# Editing a minibinder against a TetR family regulator

The target is a transcriptional regulator of the TetR family, a group of helical DNA-binding proteins common in bacteria.

Target sequence: MVRQVRAVRTRRALVRAAAEVFAEDGYALASLPVISRRAGVSTGALHFHFPSKDLLAREVEAAATVSVQRLVVREGAGGGGLQLLVDVSRDLVAALAVDPVLRAGFELGGDPSRKSAEGPGRWWCEWVHALLREAQGAGELARGVSPEAAAVAVVASVAGFGRLASRHRVRSSSRLLEQFWALLLPGLAAPSRRPPVLPGPRAAGTDRTPR

The site includes a hydrophobic patch (V72, V73, L84 and W123) and a glycine-rich loop running from E75 to G80. Charged residues such as R11, E59 and R70 extend the surface. The binder has 94 residues and meets this site with its first two helices and the loop between them.

Starting binder: GDDERARIRRALAILRAALQMVKNILARYRAGAGRDDAAYLREEVRERRREYARAMKAHAGVDVDVDDDDDDEAQLERAIEDLTALIERLERRL

Predicted structure:
């Protein structure tokens, strides 16, 4: 076995195990011996890759930040900036349900025992704010809507739906998020030449969507 | 028109995220680039370059040739330059 391949698998196993333990116990109570046992590696191997718990947590946060950015990058052409936000929020809630690295990265940023300046939650918050400010400047937001208030609502709701999806095993979290958008978009989006796009099931055989 | 400008704004939001993603990958590559860690990052970097190439094709119609003969750091630096130039070009069309 090539030494580089073994080292890559060991480092990935440590990051995944750390994410699981951070998400289960929180940063302050997480222990490196528990993480090494979860990963199936020695405490010596853990210390070789990550000399401290903080460095391991920073790697979890960095990996999670790239994962959120990847969800945005995977979106294709179509619709406007608000539709992009809807699509990414759906994918993010779904990813939080199944990805312990993503969950832990978001939770590490909110842990009072840490002062993280760079994590997925901060990046997501800044990206949503920037997107909504751009939409306001382009006339895409309804009159009187604060892009800051809208951003807080979206960020808080995605965090809440992500927790519901992961901790309570609620299978309908994507449907609840769709219903959240159905409630929010009519008040958020400016009246346009087209009605707002509302996520949800469509009736079979009765839909006509003219061009 | 308004439809073209909306498409440009969506593309910019995606391309700006792609630029930050590539910068983050490069920073992780450099921070983990002790000799012992270089190989572990190579596979991660390759996957992220494919994601960058898809975004460039989807949102700007630009085919990015990912040449495996160049080292990963040089390719990431080139991607940053290309994304920056494309973003500036699209911003001028608004």
């Amino acid at each position: 076995m090539v030494r580089q391949v073994r080292a890559v698998r060991t480092r990935r196993a440590l990051v995944r195990a750390a994410a699981e333990v951070f998400a289960e116990d929180g940063y302050a109570l997480a222990s490196l011996p528990v993480i090494s046992r979860r990963a199936g590696v020695s405490t010596g191997a853990l210390h070789f890759h990550f000399p401290s718990k903080d460095l391991l947590a920073r790697e979890v946060e960095a990996a999670a930040t790239v994962s959120v950015q990847r969800l945005v990058v995977r979106e294709g052409a179509g619709g406007g900036g608000l539709q992009l936000l809807v699509d990414v929020s759906r994918d993010l809630v779904a990813a939080l349900a199944v990805d312990p690295v993503l969950r832990a990265g978001f939770e590490l940023g909110g842990d009072p025992s840490r002062k993280s300046a760079e994590g997925p939650g901060r990046w997501w918050c800044e990206w949503v704010h920037a997107l909504l400010r751009e939409a306001q400047g382009a006339g895409e937001l309804a009159r009187g809507v604060s892009p800051e208030a809208a951003a807080v609502a979206v960020v808080a709701s995605v965090a809440g739906f992500g927790r519901l999806a992961s901790r309570h095993r609620v299978r309908s979290s994507s449907r609840l998020l769709e219903q959240f958008w159905a409630l929010l978009l009519p008040g958020l989006a400016a009246p346009s030449r087209r009605p707002p796009v509302l996520p949800g099931p469509r009736a079979a055989g009765t839909d006509r969507t003219p061009r | 028109g308004d439809d073209e400008r909306a498409r440009i704004r969506r593309a910019l939001a995606i391309l700006r995220a792609a630029l930050q993603m590539v910068k983050n990958i490069l920073a992780r590559y450099r921070a983990g680039a002790g000799r012992d860690d270089a190989a572990y990052l190579r596979e991660e970097v390759r996957e992220r370059r494919r994601e960058y190439a898809r975004a460039m094709k989807a949102h700007a119609g630009v085919d990015v040739d990912v040449d495996d003969d160049d080292d990963d750091e040089a390719q990431l630096e080139r991607a940053i330059e290309d994304l920056t130039a494309l973003i500036e070009r699209l911003e001028r069309r608004l």

All structures here are computed, and so is every verdict on whether an edit strengthens, weakens or maintains binding; nothing is measured. Each variant is built on, and compared with, the best design so far, called the reference.

## R10E

Binder R10, in helix 1, hydrogen bonds to the backbone of target G76, G78 and G80, rests against L84 and forms a salt bridge with D87. What happens when its charge is reversed?

Result: Predicted affinity falls sharply, and the edit is dropped. The variant cannot be placed reliably on the target. Glutamate cannot donate arginine's hydrogen bonds and would probably repel D87.

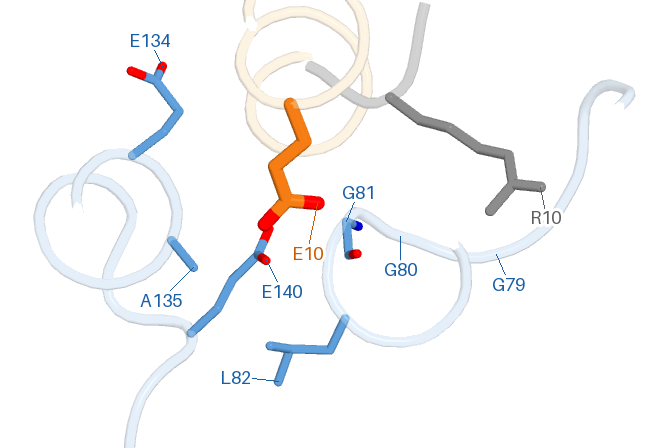
R10E laid onto the reference pose near target G79, G80 and E134, with the old side chain gray, the new one orange and target residues blue. Throughout, dashed lines are the polar contacts of just the one model drawn; only those that persist from model to model count as bonds in the text.

## A55F

Binder A55, in helix 2, only grazes target V73. How does a large aromatic ring fare here?

Result: The variant is predicted to bind far worse, so A55 stays. No dependable model of the complex emerges, perhaps because the ring needs more room than this spot offers.

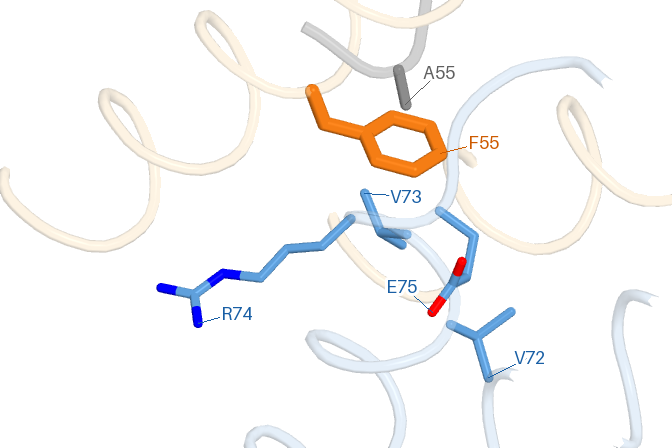
A55F overlaid on the reference pose beside target V72 through E75.

## A58R

Binder A58, farther along helix 2, just reaches A77 in the target loop. What does a long, positive side chain do?

Result: A large predicted gain makes this the new reference. R58 lies against target G76. Elsewhere, binder R10 gains a salt bridge with target E75, binder A13 a backbone hydrogen bond with target W127, and binder H59 a contact with target A77, while binder R48 leaves target V66. The edit may help the binder settle around the loop.

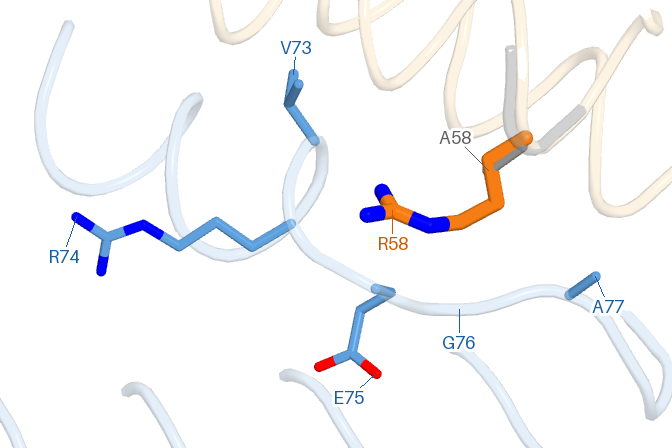
A58R beside target V73 through A77.

## R58F

Binder R58 now rests on target G76. Can phenylalanine play the same part?

Result: The edit is predicted to diminish binding greatly, and R58 is kept. The bound arrangement becomes uncertain. Bulk alone seems insufficient, possibly because the loop's exposed backbone suits a flexible, polar neighbor.

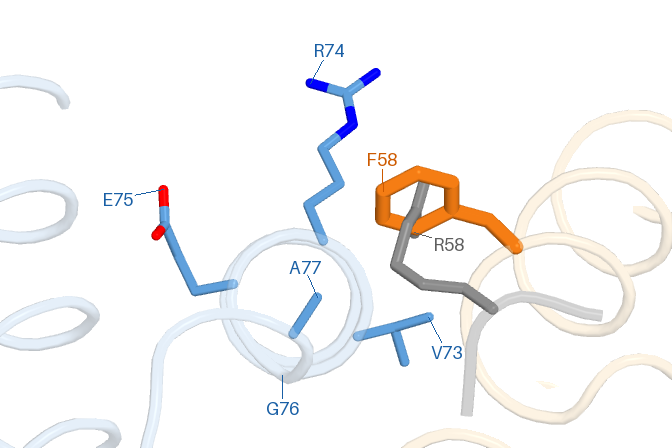
R58F with target V73 through A77.

## R28F

Binder R28, in helix 1, forms a salt bridge with target E59 and touches A62. What if an uncharged ring takes its place?

Result: The predicted loss is large, and the reference stands. The variant has no convincing position on the target. Losing the salt bridge is a plausible cause, though the ring may also fit poorly.

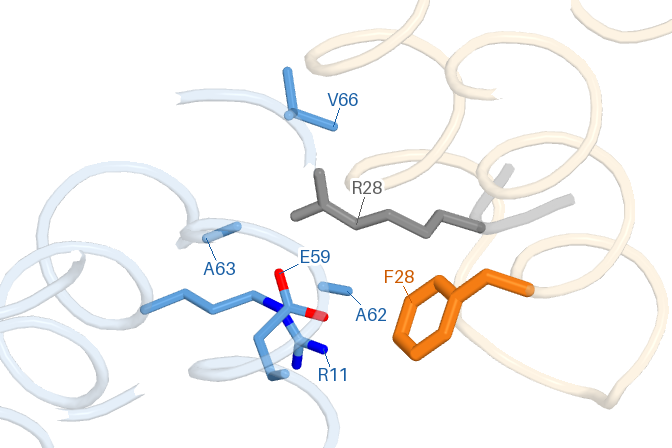
R28F laid onto the reference pose near target R11, E59, A62 and V66.

## R9A/A13Q

In helix 1, binder R9 touches target A138, and binder A13 makes a backbone hydrogen bond with target W127. What comes of shortening one and lengthening the other?

Result: Predicted affinity falls steeply, and neither edit is kept. A9 merely brushes target E134, while Q13 hydrogen bonds to E134 and the G81 backbone. Binder R10 loses its salt bridge to target E75, its hydrogen bond to G76 and its packing against G78. Disturbing R10 may outweigh the new bonds, but neither edit can be blamed alone.

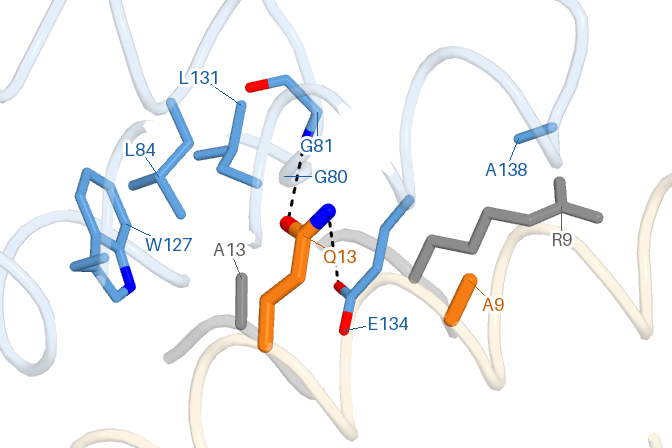
R9A/A13Q with target G81, W127, E134 and A138.

## R10Q

Binder R10 pairs with target E75 and D87 and hydrogen bonds to the loop backbone. Can a neutral hydrogen bond donor substitute?

Result: This variant is predicted to bind much worse and is set aside. As with glutamate, no reliable pose is found, suggesting that the position needs arginine's positive charge, its reach or both.

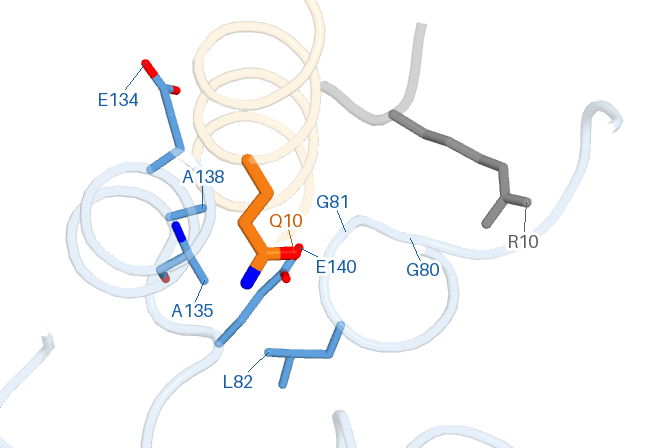
R10Q overlaid on the reference pose near target G80, G81, E134 and E140.

## E51D

Binder E51, in helix 2, lies against target R70 and forms a salt bridge with it. Does it matter if the acid is one carbon shorter?

Result: The edit is predicted to boost binding and joins the reference. D51 keeps both interactions, while binder Y40 gains contact with target R12 and binder R48 returns to target V66. The shorter side chain may let helix 2 sit more snugly.

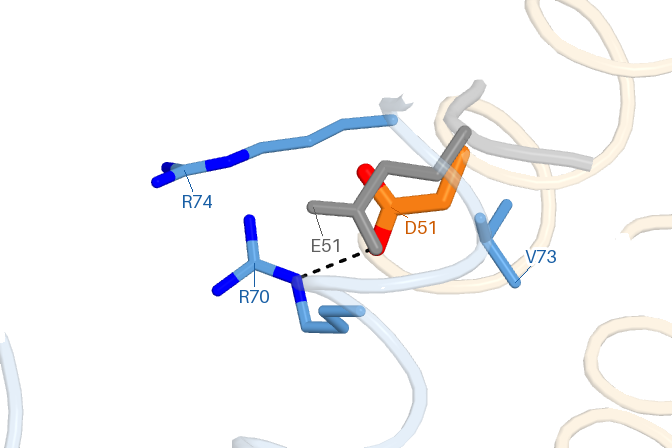
E51D with target R70, V73 and R74.

## Q20W/D36W

Binder Q20, in helix 1, skims target Q69 and W123, while D36, in the binder's loop, touches target F48. What do two tryptophans bring?

Result: Predicted binding is about the same, so neither is adopted. W20 rests on target W123, W36 meets target R11, F48 and H49, and binder E44 gains a salt bridge with target R12. The added contacts do not explain the flat outcome.

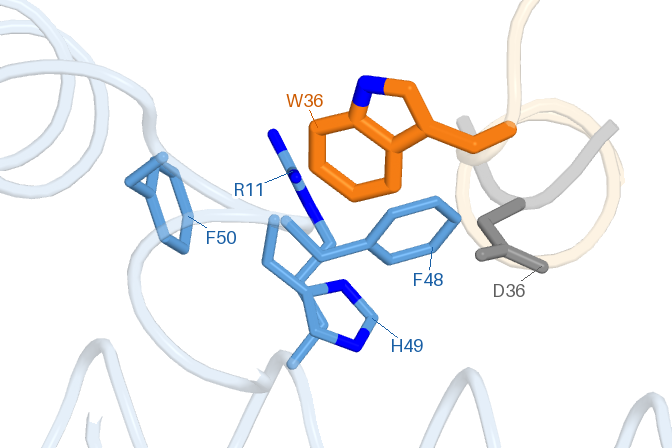
D36W near target R11, F48 and H49, with the reference binder laid onto the variant's pose.

## D36E

Binder D36 still sits against target F48. How does a longer acid compare?

Result: Predicted affinity holds steady, and D36 remains. E36 touches the same ring, which suggests that this loop position is not fussy about length.

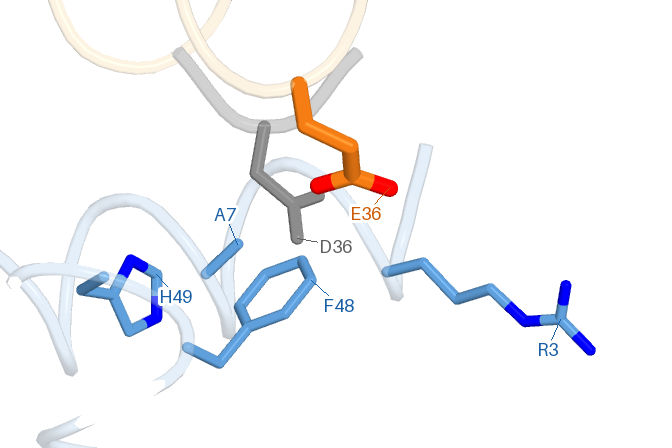
D36E with target R3, A7, F48 and H49.

## R9Y

In the current reference, binder R9 touches target A138 and pairs with E140. What follows from trading it for tyrosine?

Result: There is little predicted change, and R9 is retained. Y9 lies against target E134 and A138. Nearby contacts appear, including a salt bridge from binder D3 to target R193, but binder R10 loses its bridge to target D87 and binder N24 its hydrogen bond to target Q69. Gains and losses may cancel.

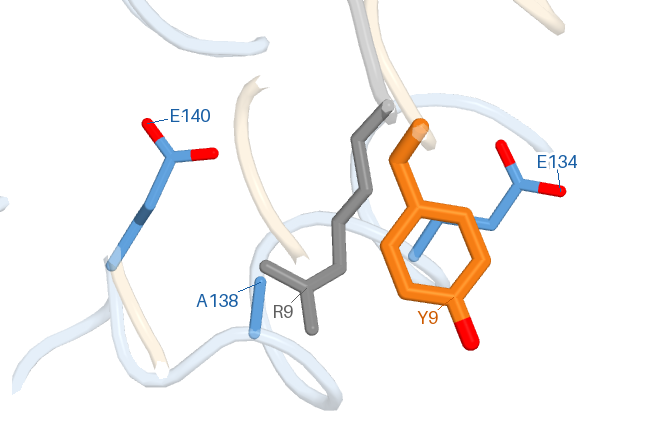
R9Y beside target E134, A138 and E140.

## H59V

Binder H59, in helix 2, hydrogen bonds to the backbone of target E75 and leans on G76 and A77. What does a small, branched hydrophobe do here?

Result: The variant is predicted to bind about as well, leaving the reference unchanged. V59 hardly reaches E75, but binder R58 picks up a hydrogen bond to the backbone of target V73 and contact with R74, which may compensate.

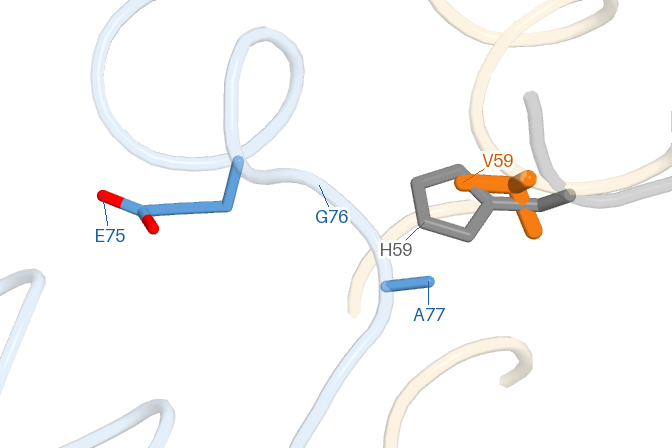
H59V with target E75, G76 and A77.

## I14L/R28Y

Binder I14, in helix 1, nestles among target V72, V73, E75 and L84. Binder R28 pairs with target E59, touches A62 and lies near the similarly charged R11. How do leucine and tyrosine fare together?

Result: The pair brings a large predicted loss and is discarded. No trustworthy pose is available to inspect. Tyrosine would remove the E59 salt bridge, echoing R28F, but leucine's different branching could also contribute.

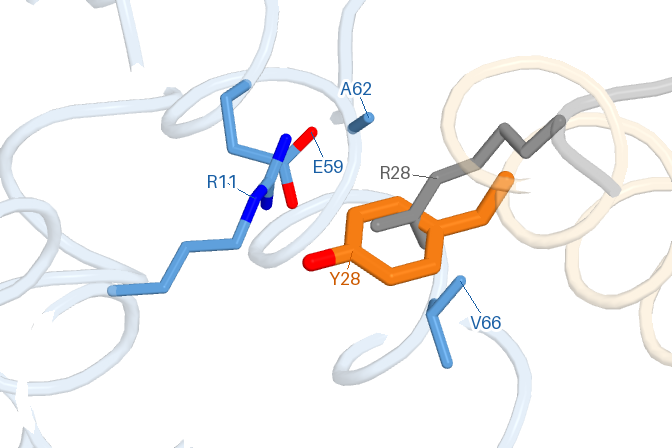
R28Y laid onto the reference pose near target R11, E59, A62 and V66.

## R58E

Binder R58 contacts target G76. What does reversing this charge do?

Result: Predicted affinity is essentially unchanged, and R58 stays. E58 keeps the G76 contact and hydrogen bonds to the backbone of target A77. Since alanine and phenylalanine both fare much worse than arginine, length combined with polarity seems to matter more than the sign of the charge.

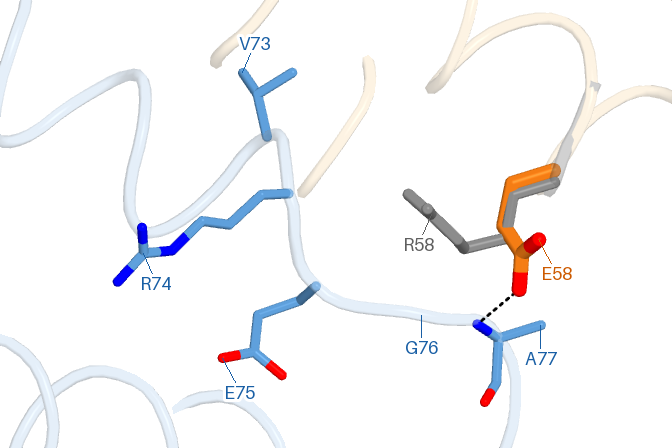
R58E beside target V73 through A77.

## R28K/R42H

Binder R28 bridges to target E59 and touches A62, while binder R42, in helix 2, has only glancing contact with target Q4. What happens with lysine and histidine in their places?

Result: Predicted affinity rises, and both edits are carried forward. K28 keeps the E59 bridge and stays near target R11, while H42 makes no consistent contact. Binder D37 trades its salt bridge with R11 for contact with target F48, and binder Y40 gains a hydrogen bond to R11 but leaves R12. These mixed shifts do not clearly explain the gain, and neither edit can take sole credit.

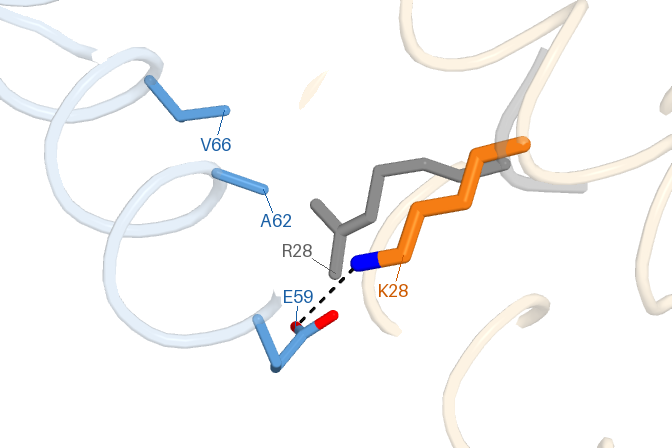
R28K with target E59, A62 and V66.

## The final design: R28K/R42H/E51D/A58R

The best design overall carries these four edits and is predicted to bind far better than the start, with a confidently modelled interface.

Final binder: GDDERARIRRALAILRAALQMVKNILAKYRAGAGRDDAAYLHEEVRERRRDYARAMKRHAGVDVDVDDDDDDEAQLERAIEDLTALIERLERRL

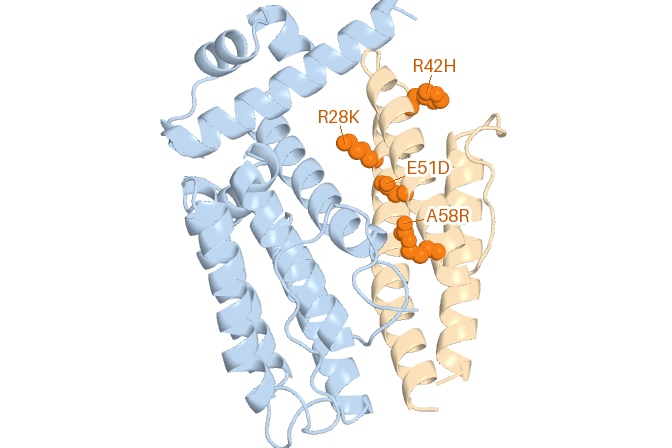
The final complex, with the target pale blue, the binder pale orange and the R28K/R42H/E51D/A58R side chains as orange spheres.

## What this target wants from a binder

The predictions favor polar side chains around the target's glycine-rich loop. The clearest case is arginine at binder position 10, which reaches both the loop backbone and target E75. Position 58 favors a long polar residue of either charge.

Along the helices, the models favor keeping charge pairs: a positive residue at binder position 28 for target E59, and an acid at 51, preferably aspartate, for target R70. Binder I14, A17, A18 and M21 cover the hydrophobic patch around target V72 and V73, and binder Y40 rests on target V8 and R11, though none of these is tested alone.

The predictions argue against glutamate or glutamine at binder position 10, phenylalanine at 28, 55 or 58, and the combinations R9A/A13Q and I14L/R28Y. Positions 9, 20, 36 and 59 tolerate some substitutions, but extra bulk at the first three brings no predicted gain.